# Side-chain replacements in a minibinder for a Spongiibacter polyketide cyclase

The surface this binder covers on a polyketide cyclase from Spongiibacter is largely helical and rich in leucine, phenylalanine and tryptophan, with positively charged arginine and lysine alongside. The binder, 94 residues long, meets it with three helices. All structures and binding outcomes here are computational estimates, and none has been measured.

Target sequence: MFPNFHYTTELHINADAEAVYAAIADFNSYSQWNPWLIQASGVCAEGELVDVTVRLGRRVMSVQHKVLETVPGRVLRWCDLGWFTKAAYGERCRTIEPQATGGVRYRNELPVTGPLAWLAHLFTGRALQQGMQAENEALKRFVESGGSTPEA

Starting binder: SEEELRLMERGLRFIERLVDGPGYDEFVEFLARRPPKEYEEQFEKFVKKKGGASSEEERRRLRREFERAAKEDLHKELKEFIKFLREEIEFRRQ

Folding the sequences together gives this model.
Amino acid sequence: MFPNFHYTTELHINADAEAVYAAIADFNSYSQWNPWLIQASGVCAEGELVDVTVRLGRRVMSVQHKVLETVPGRVLRWCDLGWFTKAAYGERCRTIEPQATGGVRYRNELPVTGPLAWLAHLFTGRALQQGMQAENEALKRFVESGGSTPEA
Amino acid sequence: SEEELRLMERGLRFIERLVDGPGYDEFVEFLARRPPKEYEEQFEKFVKKKGGASSEEERRRLRREFERAAKEDLHKELKEFIKFLREEIEFRRQ
Repeated sequence: MFPNFHYTTELHINADAEAVYAAIADFNSYSQWNPWLIQASGVCAEGELVDVTVRLGRRVMSVQHKVLETVPGRVLRWCDLGWFTKAAYGERCRTIEPQATGGVRYRNELPVTGPLAWLAHLFTGRALQQGMQAENEALKRFVESGGSTPEA
Repeated sequence: SEEELRLMERGLRFIERLVDGPGYDEFVEFLARRPPKEYEEQFEKFVKKKGGASSEEERRRLRREFERAAKEDLHKELKEFIKFLREEIEFRRQ
């Protein structure tokens, strides 16, 4: 394993771990709240494929991921698929840690490994970091509002 | 930023020289077998799609065929990747 780059974001969400997990595991709802993964579809279960429309910088792309690990209320892990994983393989892990003071610590990690990971990082790394952060903030707003989108 | 653009230009030049250079075939062969777990799984799917292999000689022939096809896909995809990199640089220069 050659982890070349590791994108990490973290924030506190004033909601129960179950509510946070329900939001991230409901891929079909992403079009309602997620500014980075603007559409998604699939079943959140190990081995299942997930179709995702991603806003990466100025581009919108359709990609597919595979769910690797689900621990309800705690962990959701999925990986990249496709030919490019031979050159740069990403595996995104979202973790939810309940806090004694209330709410959860929500961590979003994306290690990217491979012989061309450095080149992918150079061109897309900023957009990935920004997308993950924007997703985190939108998730926080979504779950803290009880799972509804703000009216216009 | 200007520094990011310079680094991107250097990166593009690197991959362009790699593709045009004497080490390219070896690089593509290396990529074709990555990651090791997925490579064997993909090969077994290929063998199944071809109706299986009844001998070690036939299996070796199918492996050569599988690797040749994988290399052809990688050549195509690496060209598309370079095109993507060029377009990103040109956009940022505007």

Each candidate is built from and compared with the reference, the best design so far, which at first is the starting binder. Replacements are always in the binder, and target residues are marked as such.

## Candidate 1

Hypothetically, would E to Y at position 77, with F to W at position 81, make binding worse or better? Far worse, by prediction.

Both sit in helix 3. E77 only grazes target W83, whereas Y77 lies against target F84. W81 keeps the phenylalanine's contacts with target F84 and L119 and also reaches target L116 and A120. The larger rings may crowd the interface despite touching more of it, though neither can be blamed alone. The pair is dropped.

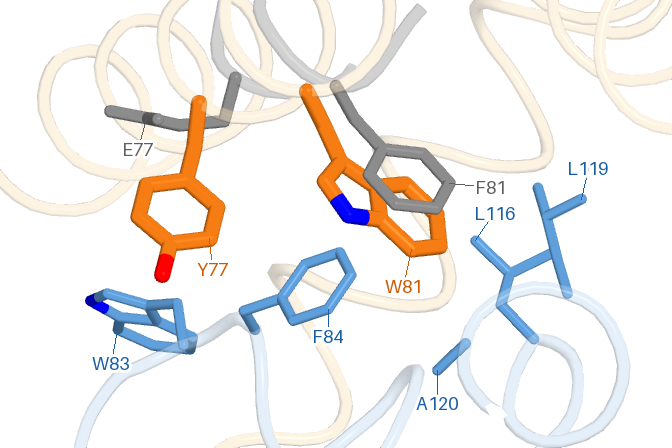
F to W at 81 and E to Y at 77, with old side chains gray, new ones orange, and target W83, F84, L116, L119 and A120 blue. In every panel, a dashed line is a polar contact in that particular model; the text goes by what most predictions agree on, which may be fewer bonds.

## Candidate 2

How does L to K at position 85 change affinity? It is predicted to lower it sharply, so leucine stays.

L85, in helix 3, rests against target L119 and F123. With lysine there, the binder cannot be placed reliably on the target. A likely reason is the cost of burying a charge among nonpolar side chains.

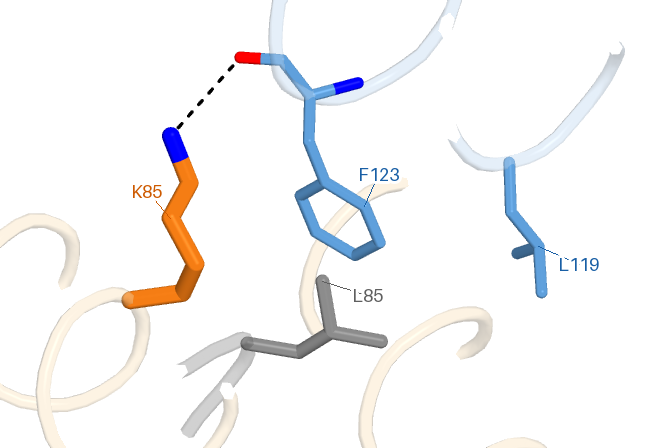
L to K at 85, with target L119 and F123.

## Candidate 3

Is F to M at position 84 enhancing, neutral or detrimental for affinity? Neutral, as modelled, and the reference stands.

The binder's F84, in helix 3, touches target R59 and T124. Methionine gives up the threonine contact but stays against target R59 and adds a backbone hydrogen bond to it. An aromatic ring seems optional here.

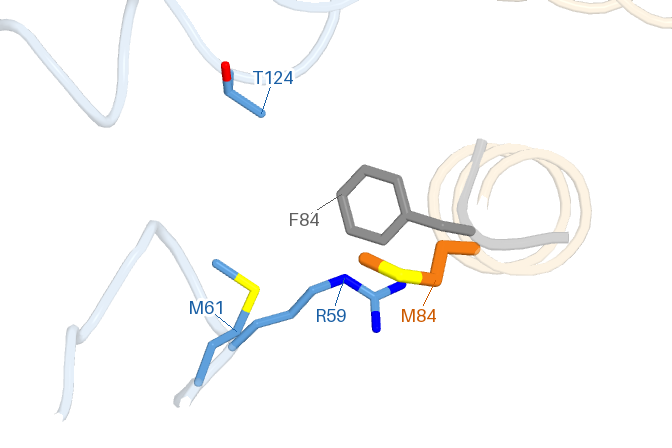
F to M at 84, with target R59, M61 and T124.

## Candidate 4

Would L to K at position 31, with E to R at position 88, make a worse or a better binder? A much worse one in the prediction, and neither is kept.

L31 in helix 2 nestles against target K86, A87 and P115. E88 in helix 3 forms salt bridges with target R58 and R59 and touches target F123. The candidate yields no dependable bound arrangement. Each replacement brings a positive charge toward positive target residues, so repulsion at either site is plausible.

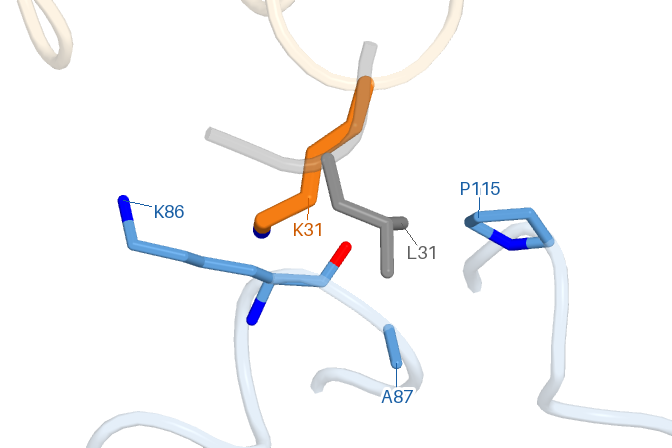
L to K at 31, laid onto the earlier design's pose, with target K86, A87 and P115.

## Candidate 5

What do I to V at position 15 and A to R at position 32 do to affinity? Computed affinity falls steeply, and both are discarded.

I15 in helix 1 spans target L116 and L119, but the shorter valine reaches only the latter. A32 in helix 2 brushes target K86, while arginine finds no lasting partner. Elsewhere, binder R34 loses a backbone hydrogen bond to target K86, and binder L85 loses target L119. New contacts from binder F27 and E77 apparently do not compensate. Looser hydrophobic packing may be responsible, although the added charge could also matter.

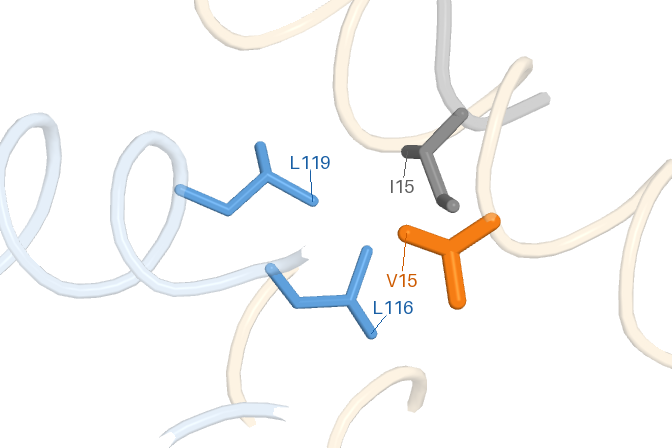
I to V at 15, with target L116 and L119.

## Candidate 6

Does L to F at position 78 count as enhancing, neutral or detrimental? The predicted effect is neutral, so leucine remains.

In helix 3, L78 hardly reaches target L116, and phenylalanine settles against it. Binder F27 also gains target P115, while binder F84 loses target T124. The ring seems to fit, with gains and losses roughly cancelling.

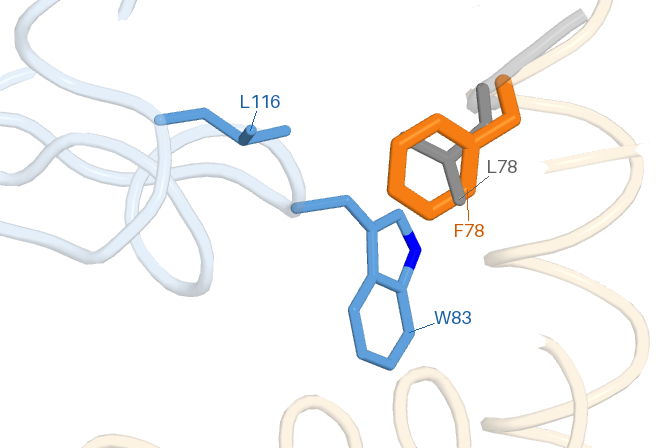
L to F at 78, with target W83 and L116.

## Candidate 7

Would binding be worse or better with G to Y at position 11 and E to L at position 77? It is expected to be far worse, and the reference holds.

G11 in helix 1 lies just within reach of target W118 and L119, and E77 in helix 3 skims target W83. No trustworthy placement emerges for the candidate. Glycine may leave room that tyrosine would overfill, but the loss of E77, shared with candidate 1, is another possible cause.

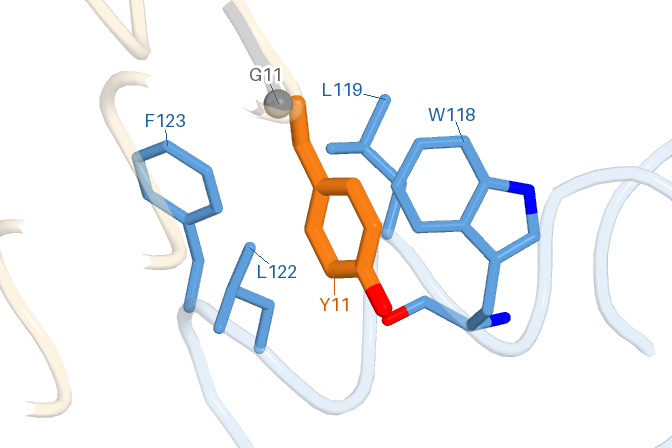
G to Y at 11, laid onto the earlier design's pose, with target W118, L119, L122 and F123.

## Candidate 8

How does F to L at position 84 affect affinity? Modelled affinity stays about the same, and leucine is not adopted.

The phenylalanine's contacts with target R59 and T124 shrink to a glancing touch on the arginine. Meanwhile binder L78 and F81 gain target W83, binder R34 settles against target K86, and binder L31 loses target P115. As with methionine, the interface appears able to adjust to a smaller nonpolar side chain.

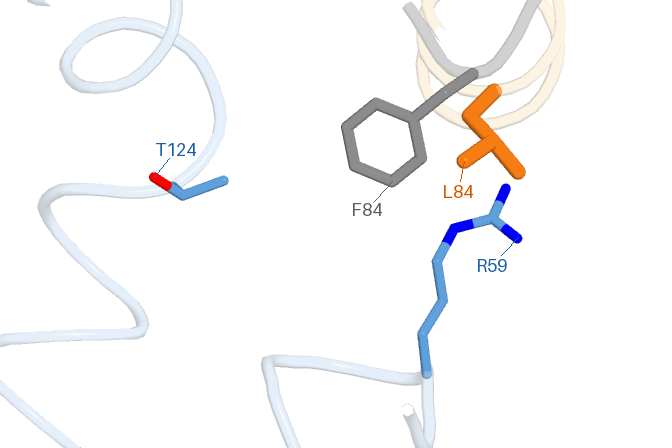
F to L at 84, with target R59 and T124.

## Candidate 9

Is D to Q at position 73 enhancing, neutral or detrimental? Enhancing, according to the prediction, and this candidate becomes the reference.

D73, in helix 3, has no persistent contact with the target, whereas glutamine lies against target W83. Being longer and uncharged, it probably reaches the indole ring more easily and suits that surface better than a carboxylate.

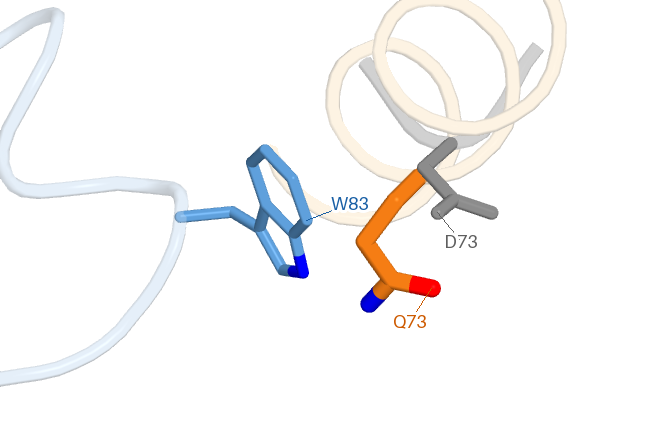
D to Q at 73, with target W83.

## Candidate 10

Would E to F at position 88 make binding worse or better? Far worse, as computed, so glutamate stays.

In the reference, E88 pairs with target R59 and touches target F123. Phenylalanine keeps only the latter contact. Binder A70 and Q73 also lose target W83, and binder F81 trades target F84 for target W83. The salt bridge looks important, which fits the result with arginine here in candidate 4.

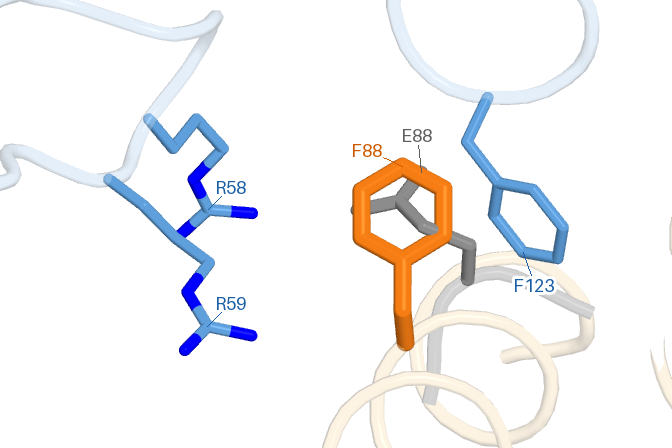
E to F at 88, with target R58, R59 and F123.

## Candidate 11

How does F to Y at position 91 change affinity? It is predicted to leave it essentially unchanged, and F91 is retained.

Near the end of helix 3, either ring leans on target R58. Tyrosine's hydroxyl adds no new interaction, which may explain the tie.

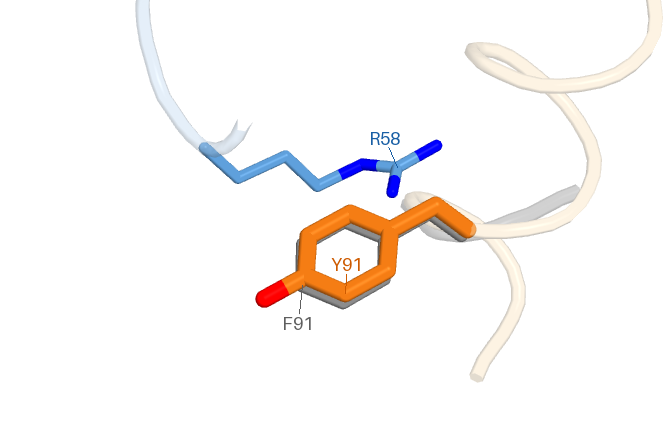
F to Y at 91, with target R58.

## Candidate 12

Are P to N at position 35 and P to A at position 36 together enhancing, neutral or detrimental? Enhancing, in the model, and both join Q73 in the new reference.

Neither proline in helix 2 holds a target contact. N35 lies against target K86 and hydrogen bonds to its backbone, while A36 stays out of contact. Binder Y39 gains target W83 and K86, and binder Q42 gains target W83. In exchange, binder R34 loses its hydrogen bonds with target K86, and binder L74 no longer touches that lysine. Proline restricts the backbone, so removing the pair may let this stretch settle closer. The two replacements cannot be credited separately.

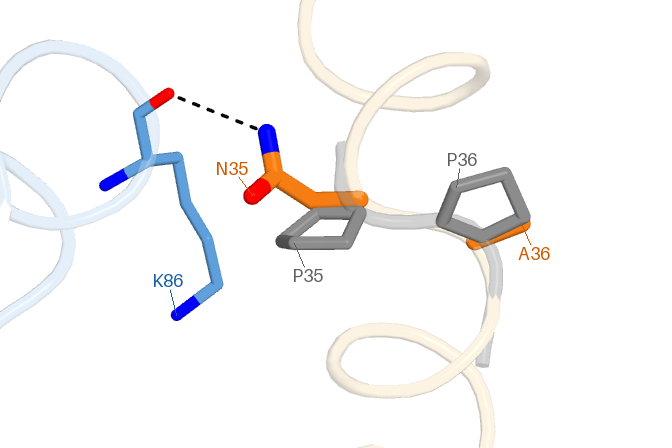
P to N at 35 and P to A at 36, with target K86.

## Candidate 13

Hypothetically, would M to Y at position 8, with Y to R at position 39, worsen or improve binding? Predicted binding worsens greatly, and the pair is dropped.

In helix 1, Y8 touches target L122 and F123 as methionine does. In helix 2, R39 keeps target W83 but loses target K86. Binder N35 loses its hydrogen bond to that lysine, although binder E38 gains a salt bridge to it. Repulsion between R39 and target K86 could contribute, as could a poor fit of the rigid ring at position 8.

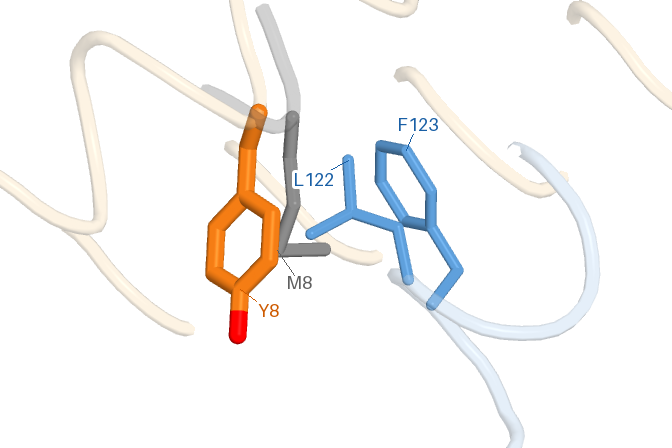
M to Y at 8, with target L122 and F123.

## Candidate 14

What happens to affinity with N to E at position 35 and Q to L at position 42? It is expected to stay about level, so the reference is unchanged.

In helix 2, E35 still touches target K86 but lacks the hydrogen bond to its backbone, and L42 meets target W83 as glutamine does. A new salt bridge from binder E38 to target K86 may offset the missing bond. Asparagine itself does not appear essential.

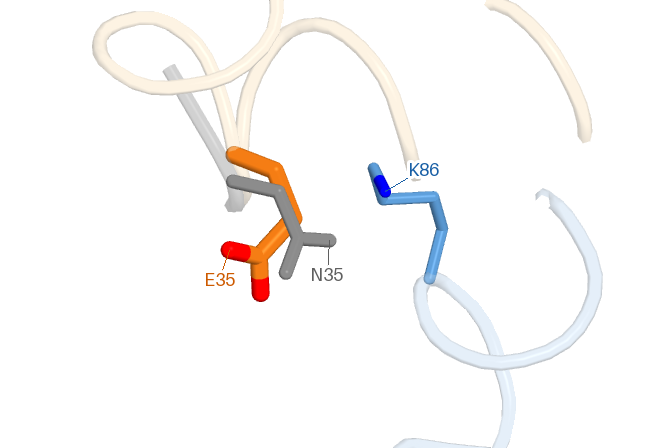
N to E at 35, with target K86.

## Candidate 15

Is Q to V at position 73, with F to Q at position 91, enhancing, neutral or detrimental? Neutral, by computation, and neither is carried forward.

Valine preserves the contact with target W83, suggesting that position 73 needs an uncharged packing surface more than an amide. Q91 almost loses target R58, so that contact may count for little, unless the two effects cancel.

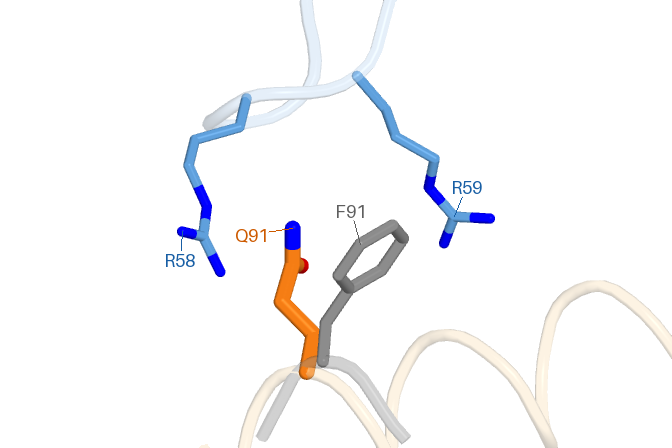
F to Q at 91, with target R58 and R59.

## Candidate 16

How do L to K at position 7 and F to K at position 14 change affinity? Predicted affinity hardly moves, and the reference stays.

These helix 1 lysines keep the original contacts, K7 with target L122 and K14 with target W118. Elsewhere, binder E87 and E88 gain contacts with target R58 and R59 respectively, while binder I15 loses target L116 and binder F84 loses target L56. Lysine's carbon chain can probably lie on the target here with its charge still in water, which seems harder at position 85.

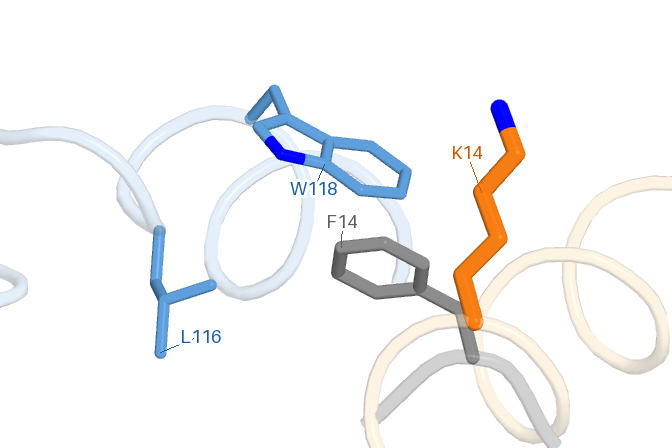
F to K at 14, with target L116 and W118.

## The resulting design

The best design is candidate 12, which is predicted to bind better than the start and has a confidently modelled interface. It carries P to N at position 35, P to A at position 36 and D to Q at position 73.

Final binder: SEEELRLMERGLRFIERLVDGPGYDEFVEFLARRNAKEYEEQFEKFVKKKGGASSEEERRRLRREFERAAKEQLHKELKEFIKFLREEIEFRRQ

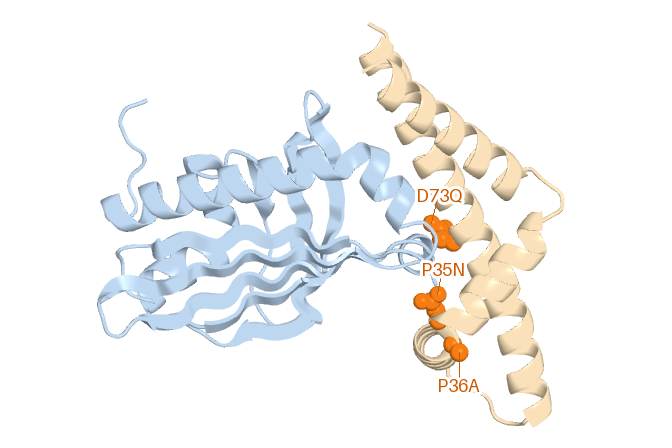
The whole final complex, with the target pale blue, the binder pale orange, and side chains that differ from the start as orange spheres.

## What this target wants

The predictions favor a close-fitting nonpolar core. Binder M8, I15, F81 and L85 cover target F84, L116, L119, L122 and F123, and binder L31 meets target A87 and P115. The evidence is most direct for L85, since the others are changed only in pairs.

Around target W83 and K86, they favor an uncharged residue such as glutamine or valine at position 73, a proline-free pair at 35 and 36, and probably the retention of Y39 and E77. In the final model, E77 hydrogen bonds to the backbone of target W83 and F84. Facing target R59, they favor glutamate at position 88. Binder positions 7, 14, 42, 78, 84 and 91 tolerate the replacements tried.

The predictions argue against burying a charge at position 85 or giving up the salt bridge at 88. More tentatively, they discourage added bulk at 8, 11 and 81, a shorter side chain at 15, and positive charges near target K86.